Scientist: The target is a DUF1801 domain-containing protein from Nocardioides, and the site mixes aromatic rings and a methionine with charged side chains. How does a nanobody cover the greasy parts without stripping water from charges that then have no partner?

The target sequence is: MARKFADVESYLASFPDDVRAVLEAVRRAVLRAVPDAEETIAYDMPTYRLDGTALVHFAGWTTFVSLYPMPVFEGALETELAAYRATRGTGRFPLDRPIPYDLIEQVVRAMAAARS

The starting nanobody is: DVQLVESGGGLVQPGGSLRLSCAASGDTDFIYDTGWYRQAPGKQRELVATISQFGKADYADSVKGRFTISRDNAKNTVYLQMNSLRPEDTAVYYCNAYALGPLLEIVDYWGQGTLVTVSS

The two are predicted to dock like this:
Amino acid sequence: MARKFADVESYLASFPDDVRAVLEAVRRAVLRAVPDAEETIAYDMPTYRLDGTALVHFAGWTTFVSLYPMPVFEGALETELAAYRATRGTGRFPLDRPIPYDLIEQVVRAMAAARS
Amino acid sequence: DVQLVESGGGLVQPGGSLRLSCAASGDTDFIYDTGWYRQAPGKQRELVATISQFGKADYADSVKGRFTISRDNAKNTVYLQMNSLRPEDTAVYYCNAYALGPLLEIVDYWGQGTLVTVSS
């Protein structure tokens, strides 16, 4: 099956300006956490790979941004994540309120650290 | 899972109009595109029109200028307004949702179809 988006730039360009700006900021937060990750498209979503395997995906929707996977953590990090935990091991960040970019960066950084 | 229910098909004379509806239910937050396909007897199913979650429409050349796809997000419903109908538009029309499935897979969901017959 042909891919819907060739790259993350083309993915972001498919969104209205206000949602695109949020997604660009999410992209920056992910890359701050994993600057060496390979950025690509899988499942029609921005996808970040470390050592040849997918670490995390994000996607924009009409009312939220999703992060997949968002594993269960311990301590203060999990306390902050609880409000954003959705079914199927995903994070859901509503667009009708501020997106917690620093928290997203922390999650992705913790996921990468657990890998190594 | 997503369930799709089409309605609005029927018999119409050439030059007439019909409006098809596709009501979506279930896990509708993860739909990328919704669209209409049609299948005439003895032919392969073909794309008619698609609309993205943000309202961007795309059409097969054979229907441009005659058909309009639109969406009502509050009702989770997509419409196909079909004007200037021709006998060659006779087909079963299927609603399709192109979506992210529960296992992070790309999934096509299909309705049962609604028959459109254009005949004098």
């Amino acid at each position: 099956m042909a891919r819907k988006f060739a790259d993350v730039e083309s993915y972001l360009a498919s969104f209205p300006d206000d949602v695109r700006a949020v997604l660009e900021a999410v992209r920056r937060a992910v890359l701050r956490a994993v600057p060496d990750a390979e950025e690509t498209i899988a499942y029609d979503m921005p996808t970040y790979r470390l050592d040849g395997t997918a670490l995390v995906h994000f996607a924009g929707w009409t009312t939220f941004v999703s992060l997949y996977p968002m594993p269960v953590f311990e301590g203060a990090l999990e306390t902050e994540l609880a409000a954003y935990r959705a079914t199927r091991g995903t994070g859901r960040f509503p667009l009708d309120r501020p997106i917690p970019y620093d928290l997203i960066e922390q999650v992705v950084r913790a996921m990468a650290a657990a890998r190594s | 899972d997503v369930q799709l229910v089409e309605s609005g098909g029927g018999l119409v004379q050439p030059g007439g109009s019909l409006r098809l509806s596709c009501a979506a239910s279930g896990d509708t937050d993860f739909i990328y595109d919704t669209g209409w396909y049609r299948q005439a007897p003895g032919k392969q199913r073909e794309l008619v029109a698609t609309i993205s979650q943000f309202g961007k429409a795309d059409y097969a050349d054979s229907v441009k200028g005659r058909f309009t796809i639109s969406r009502d997000n509050a009702k989770n419903t997509v419409y196909l307004q079909m004007n200037s109908l021709r006998p060659e538009d006779t087909a079963v029309y299927y609603c399709n949702a192109y979506a992210l499935g529960p296992l992070l897979e790309i999934v096509d969901y299909w309705g049962q179809g609604t028959l459109v017959t254009v005949s004098s």

Colleague: The structures and the shifts in binding all come from computation, not from experiment. Numbering runs sequentially along each chain, with no antibody scheme. Initially, the binder's CDR1 pairs D27, D29 and D33 with the target's R88, R92 and K4, respectively. CDR2 covers target F15, P16 and T62, while CDR3 lies over Y43, D44, M45 and Y68. All three loops meet at target W61.

Scientist: What happens with D29W and E105L in the binder?

Colleague: That design is a far poorer predicted binder. D29 in CDR1 rests against target F64 and forms a salt bridge with R92, whereas E105 in CDR3 only grazes target Y43. The variant cannot be placed reliably, but trading a paired charge for a bulky ring is a plausible cost.

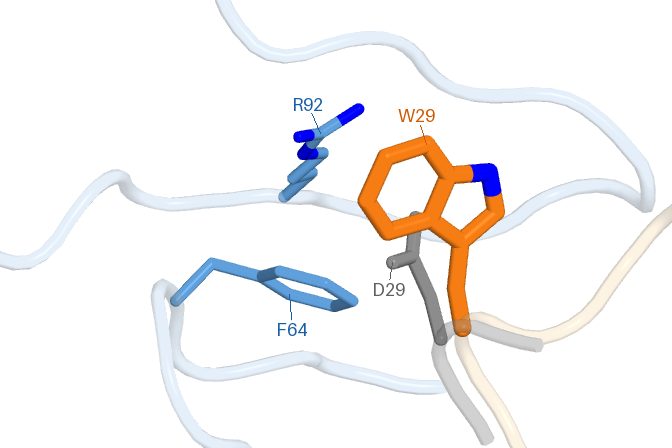
D29W beside target F64 and R92, with the old side chain gray, the new one orange and target residues blue. In every panel, a dashed line is a polar contact in that particular model; the description keeps to bonds found in a majority of the models.

Scientist: And D27Q with Y32D, both in CDR1?

Colleague: Predicted affinity decreases sharply. Binder Y32 lies against target D44 and W61 and hydrogen-bonds to the backbone of Y43. The new contacts are uncertain, though aspartate would put a negative charge near D44, and glutamine cannot keep the salt bridge to target R88.

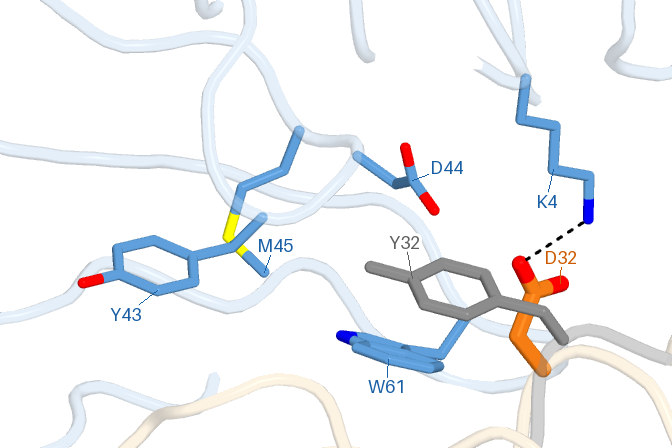
Y32D among target K4, Y43, D44, M45 and W61.

Scientist: What about Y32R with D33N?

Colleague: By the model, it is less likely to bind, and no clear pose emerges. Arginine might seem a natural partner for target D44, but it replaces the tyrosine ring against W61, while D33N removes the charge that pairs with target K4.

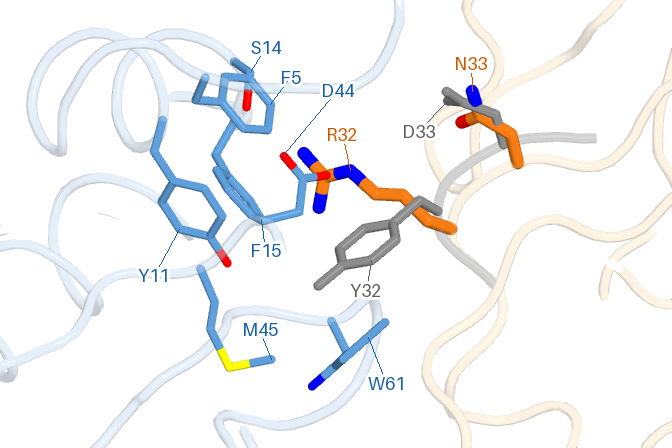
Y32R and D33N, with target residues including Y11, D44 and W61.

Scientist: Suppose Y32R comes with D29V instead.

Colleague: This is expected to be a weaker binder than the start. R32 still touches target W61 and hydrogen-bonds to the backbone of D44 instead of Y43. V29 stays against target F64 but cannot pair with R92. Elsewhere, binder Q53 loses its hydrogen bond to target T62, and binder L104 leaves target M45, so the disturbance seems to spread beyond CDR1.

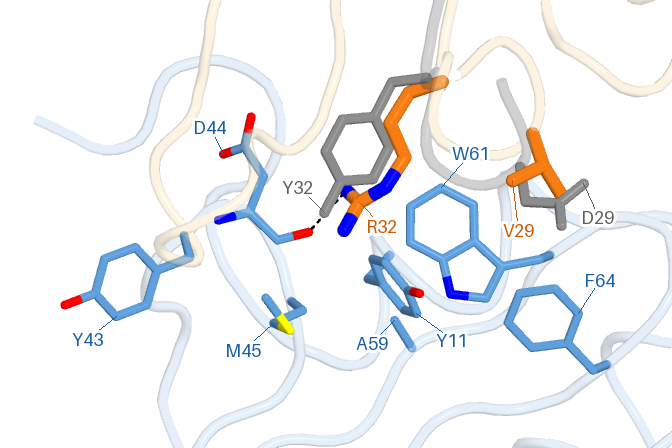
Y32R and D29V, with target residues including D44, W61 and F64.

Scientist: In CDR3, how do L100P and L104M fare?

Colleague: The pair is predicted to be harmful. Both leucines touch target M45, with L100 also reaching W61 and L104 reaching Y68. The variant's placement is unresolved, but proline offers less reach and restricts the backbone, which could reshape this hydrophobic part of the loop.

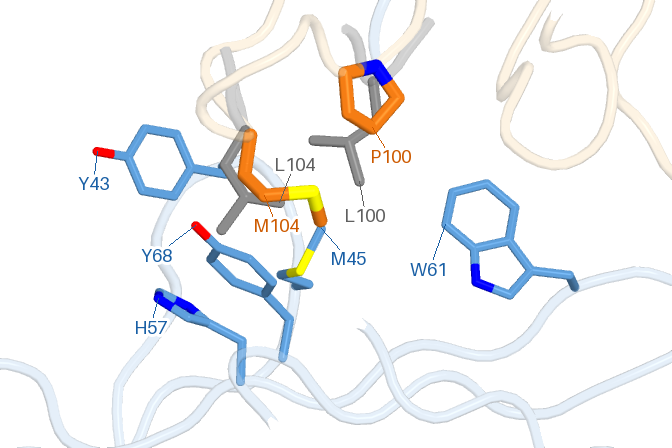
L100P and L104M near target Y43, M45, H57, W61 and Y68.

Scientist: What does F30L with L104K do?

Colleague: It makes a much poorer predicted binder, without a dependable structure. F30 in CDR1 sits against target W61 and F64, and leucine offers those rings less surface. Lysine brings a charge to where L104 meets target M45 and Y68. Either could be responsible.

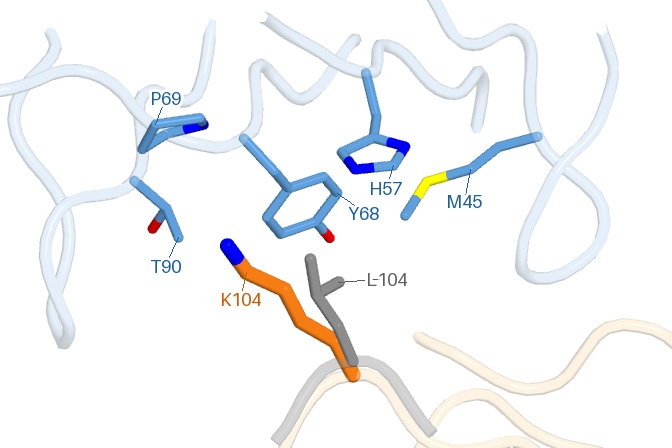
L104K with target M45, H57, Y68, P69 and T90.

Scientist: And larger aromatics, Y32W and L104Y?

Colleague: Predicted affinity decreases. W32 spreads across target K4, Y11, D44 and W61 but lacks the hydrogen bond to the Y43 backbone. Y104 keeps target Y68 and exchanges M45 for R88 and T90. The added surface apparently does not repay what is lost, and the start remains the running best.

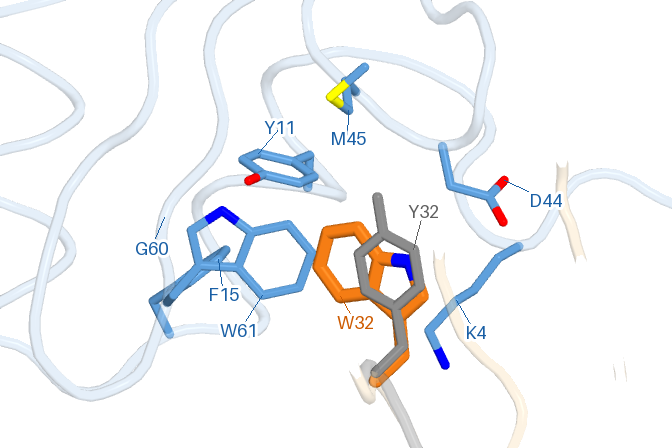
Y32W, with target residues including K4, Y11, D44 and W61.

Scientist: What about F30E with S52T?

Colleague: This is a far better predicted binder, and it becomes the running best. E30 still touches target W61 and, in place of the F64 contact, makes a hydrogen bond to Y68 and a salt bridge with R92. Binder L100 also gains contact with target Y68. A carboxylate on a flexible stem seems well suited to these polar groups beside the aromatic patch. Position 52 in CDR2 has no lasting target contact before or after, so the contacts point toward F30E, but the mutations are not tested apart. Both carry forward.

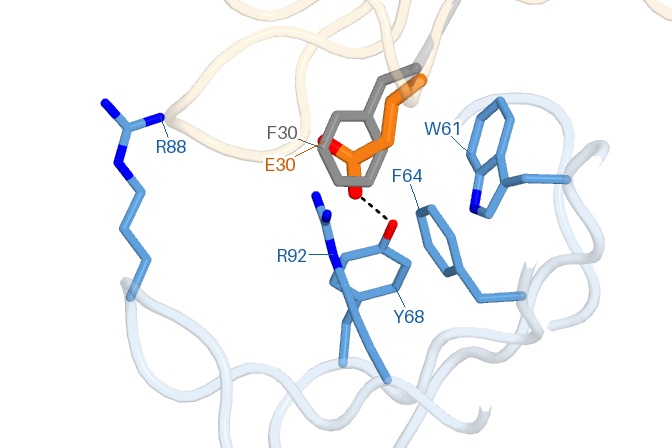
F30E among target W61, F64, Y68, R88 and R92.

Scientist: On that background, what follows from Y32V and Q53M?

Colleague: The model makes it much less likely to bind and settles on no pose. Q53 in CDR2 lies against target W61 and T62 and hydrogen-bonds to the T62 backbone. Methionine lacks its amide, and valine lacks the ring and hydroxyl of Y32, so both loops may lose their hold on the target's backbone.

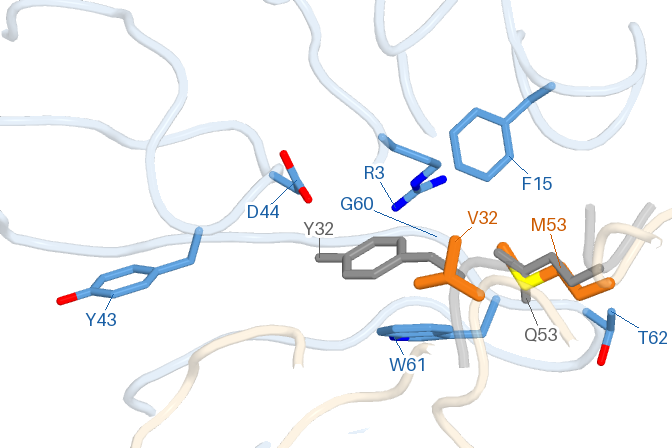
Q53M and Y32V, with target residues including Y43, D44, W61 and T62.

Scientist: How about D58S in CDR2 and D108N in CDR3?

Colleague: Predicted affinity increases, and both mutations join the running best. Neither position keeps up contact with the target in either form, so the contacts do not explain the gain. Removing two negative charges might alter longer-range electrostatics or loop shape, but that is conjecture.

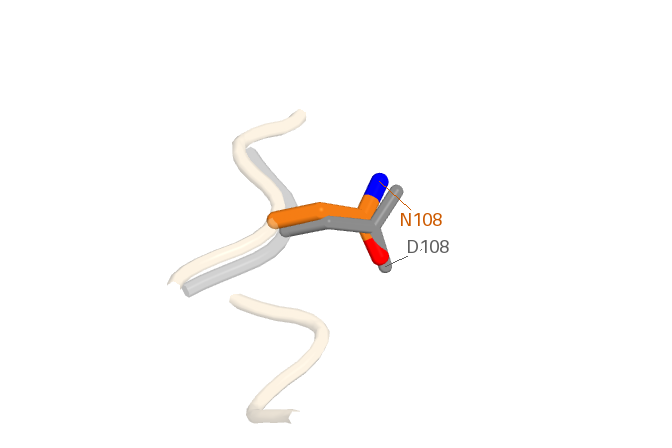
D108N, with no target residue close enough to be drawn.

Scientist: What is the effect of F54I with L104V?

Colleague: It is expected to be a much weaker binder. F54 in CDR2 covers target F15, P16 and T62, and L104 now leans on target Y68. The new arrangement is uncertain. Both replacements are hydrophobic, but being smaller and branched near the backbone, they may fall short of those surfaces.

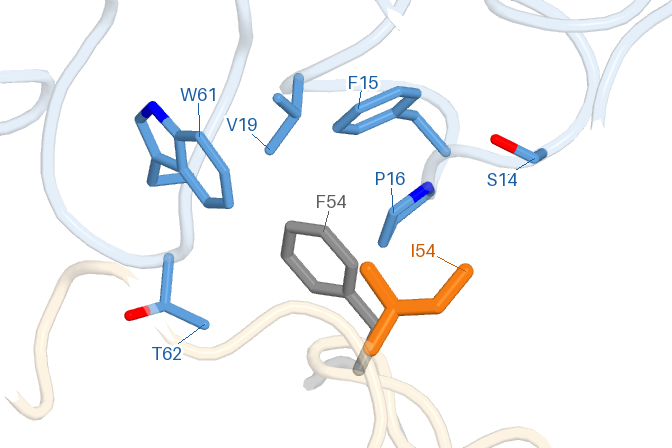
F54I laid onto the earlier design's pose, with target residues including F15, P16 and T62.

Scientist: And D27E with L100F?

Colleague: Together they are predicted to be harmless, with no clear gain, so neither is kept. F100 retains the leucine's contacts with target M45, W61 and Y68 and adds Y43. E27 keeps its charge yet loses the salt bridge to target R88. A gain and a loss may cancel, or both may matter little.

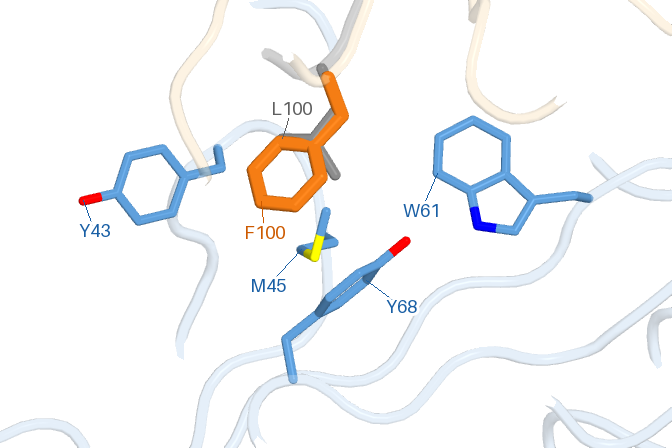
L100F with target Y43, M45, W61 and Y68.

Scientist: What if CDR3 takes L100S and I106V?

Colleague: Predicted affinity decreases greatly. S100 keeps target W61 but loses M45 and Y68. I106 lies against target Y43 and D44, whereas valine only brushes D44. Binder L104 picks up target H57, but that apparently cannot offset the thinner hydrophobic cover.

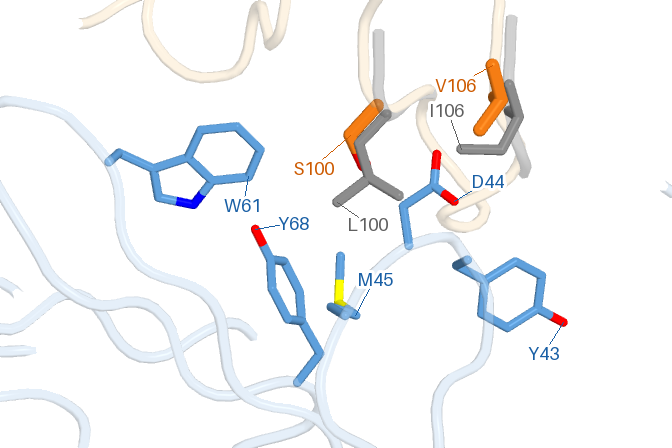
L100S and I106V near target Y43, D44, M45, W61 and Y68.

Scientist: How does Y32W fare alongside E105V?

Colleague: The design is a poorer predicted binder than the running best. W32 keeps target D44 and W61 but again misses the Y43 backbone hydrogen bond. V105 gives up a marginal contact with target Y43, and binder L104 gains target H57. Both tryptophan designs suggest that an aromatic ring alone is insufficient at position 32, although each carries a second mutation.

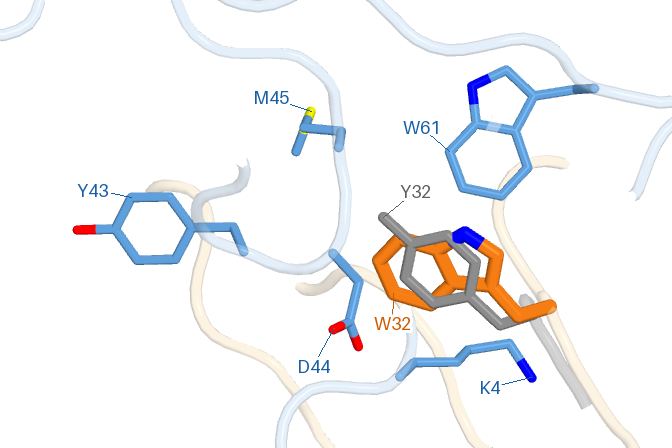
Y32W beside target K4, Y43, D44, M45 and W61.

Scientist: And Y98H with E105I?

Colleague: That combination is predicted to be very harmful. Y98 in CDR3 rests on target D44 and hydrogen-bonds to it, while the shorter histidine hardly reaches it. I105 has no stable target contact, and binder L104 again meets target H57. A likely cost is leaving the D44 carboxylate at the interface without its hydroxyl partner.

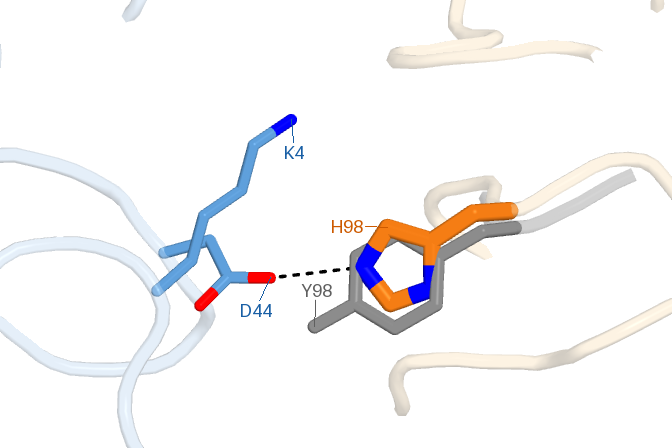
Y98H with target K4 and D44.

Scientist: What comes of L100Y and P102R?

Colleague: It is far less likely to bind, by the model, and has no trustworthy pose. P102 in CDR3 touches target R88, so arginine would bring like charges together and could loosen the loop. Since phenylalanine appears tolerated at position 100, ring size alone is an unlikely cause, though burying tyrosine's hydroxyl might contribute.

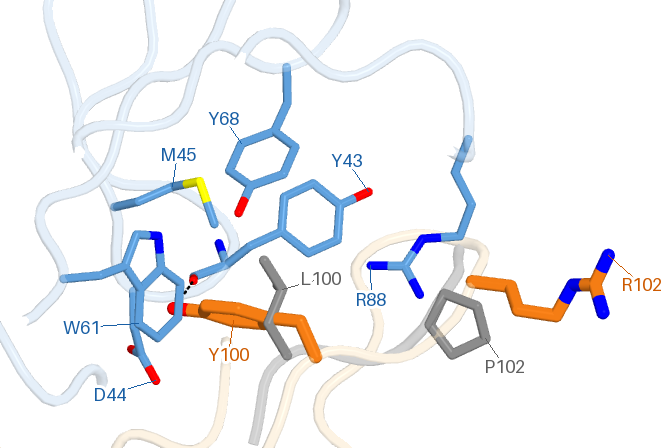
L100Y and P102R, with target residues including M45, W61, Y68 and R88.

Scientist: What about I31L with F54Y?

Colleague: A much weaker binder is expected. I31 in CDR1 only skims target W61, and leucine loses even that. Y54 keeps target P16 and T62 but leaves F15, perhaps because its hydroxyl suits that nonpolar spot poorly. The pose shifts: binder D27 settles against target R88, and binder D29 reaches target W61 and hydrogen-bonds to Y68. Meanwhile, binder E30 loses its bonds to target Y68 and R92, and binder Y32 loses its bond to the Y43 backbone. Even conservative mutations can unsettle contacts elsewhere.

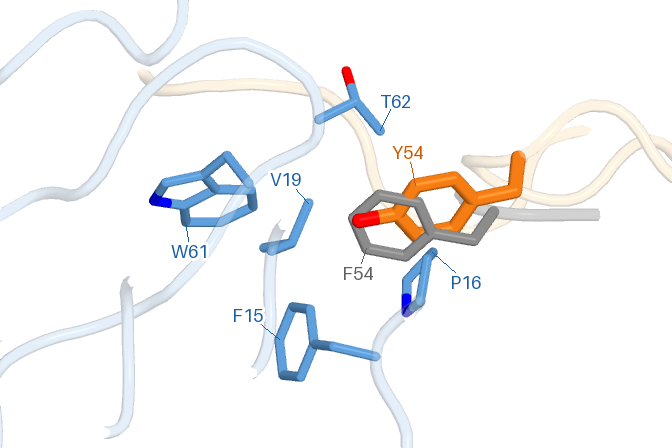
F54Y among target F15, P16, V19, W61 and T62.

Scientist: Which design comes out best overall?

Colleague: The one carrying F30E, S52T, D58S and D108N. It is a far better predicted binder than the start, and its interface is modelled with confidence.

Its sequence is: DVQLVESGGGLVQPGGSLRLSCAASGDTDEIYDTGWYRQAPGKQRELVATITQFGKASYADSVKGRFTISRDNAKNTVYLQMNSLRPEDTAVYYCNAYALGPLLEIVNYWGQGTLVTVSS

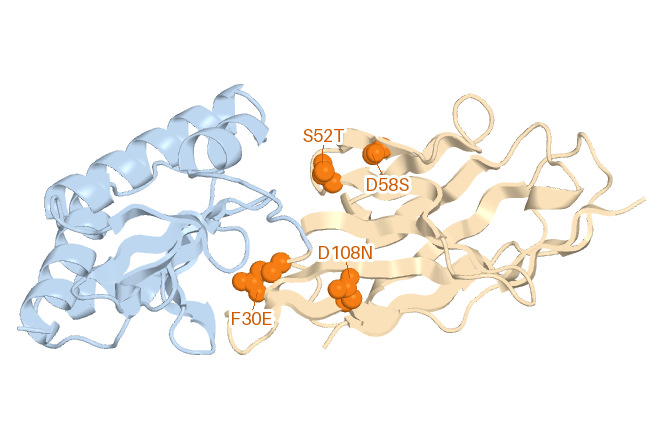
The whole final complex, with the target pale blue, the binder pale orange and the side chains that differ from the start as orange spheres.

Scientist: So what does this target want from a binder?

Colleague: The predictions favor acidic side chains in CDR1: D27 facing target R88, D33 facing K4, and D29 and E30 facing R92, with E30 also bonding to Y68. They favor hydrogen-bonding groups of suitable reach, with binder Y32 and Q53 at the backbone of target Y43 and T62, and binder Y98 at target D44. For hydrophobic cover, they favor binder F54 against target F15 and P16, leucine or phenylalanine at 100 over M45, W61 and Y68, and P102, L104 and I106 alongside.

Because the mutations come in pairs, these individual preferences are inferences. On that evidence, the things to avoid are shrinking the hydrophobic side chains or adding polar groups to them, placing like charges together, and giving up a hydrogen bond or salt bridge merely for more bulk.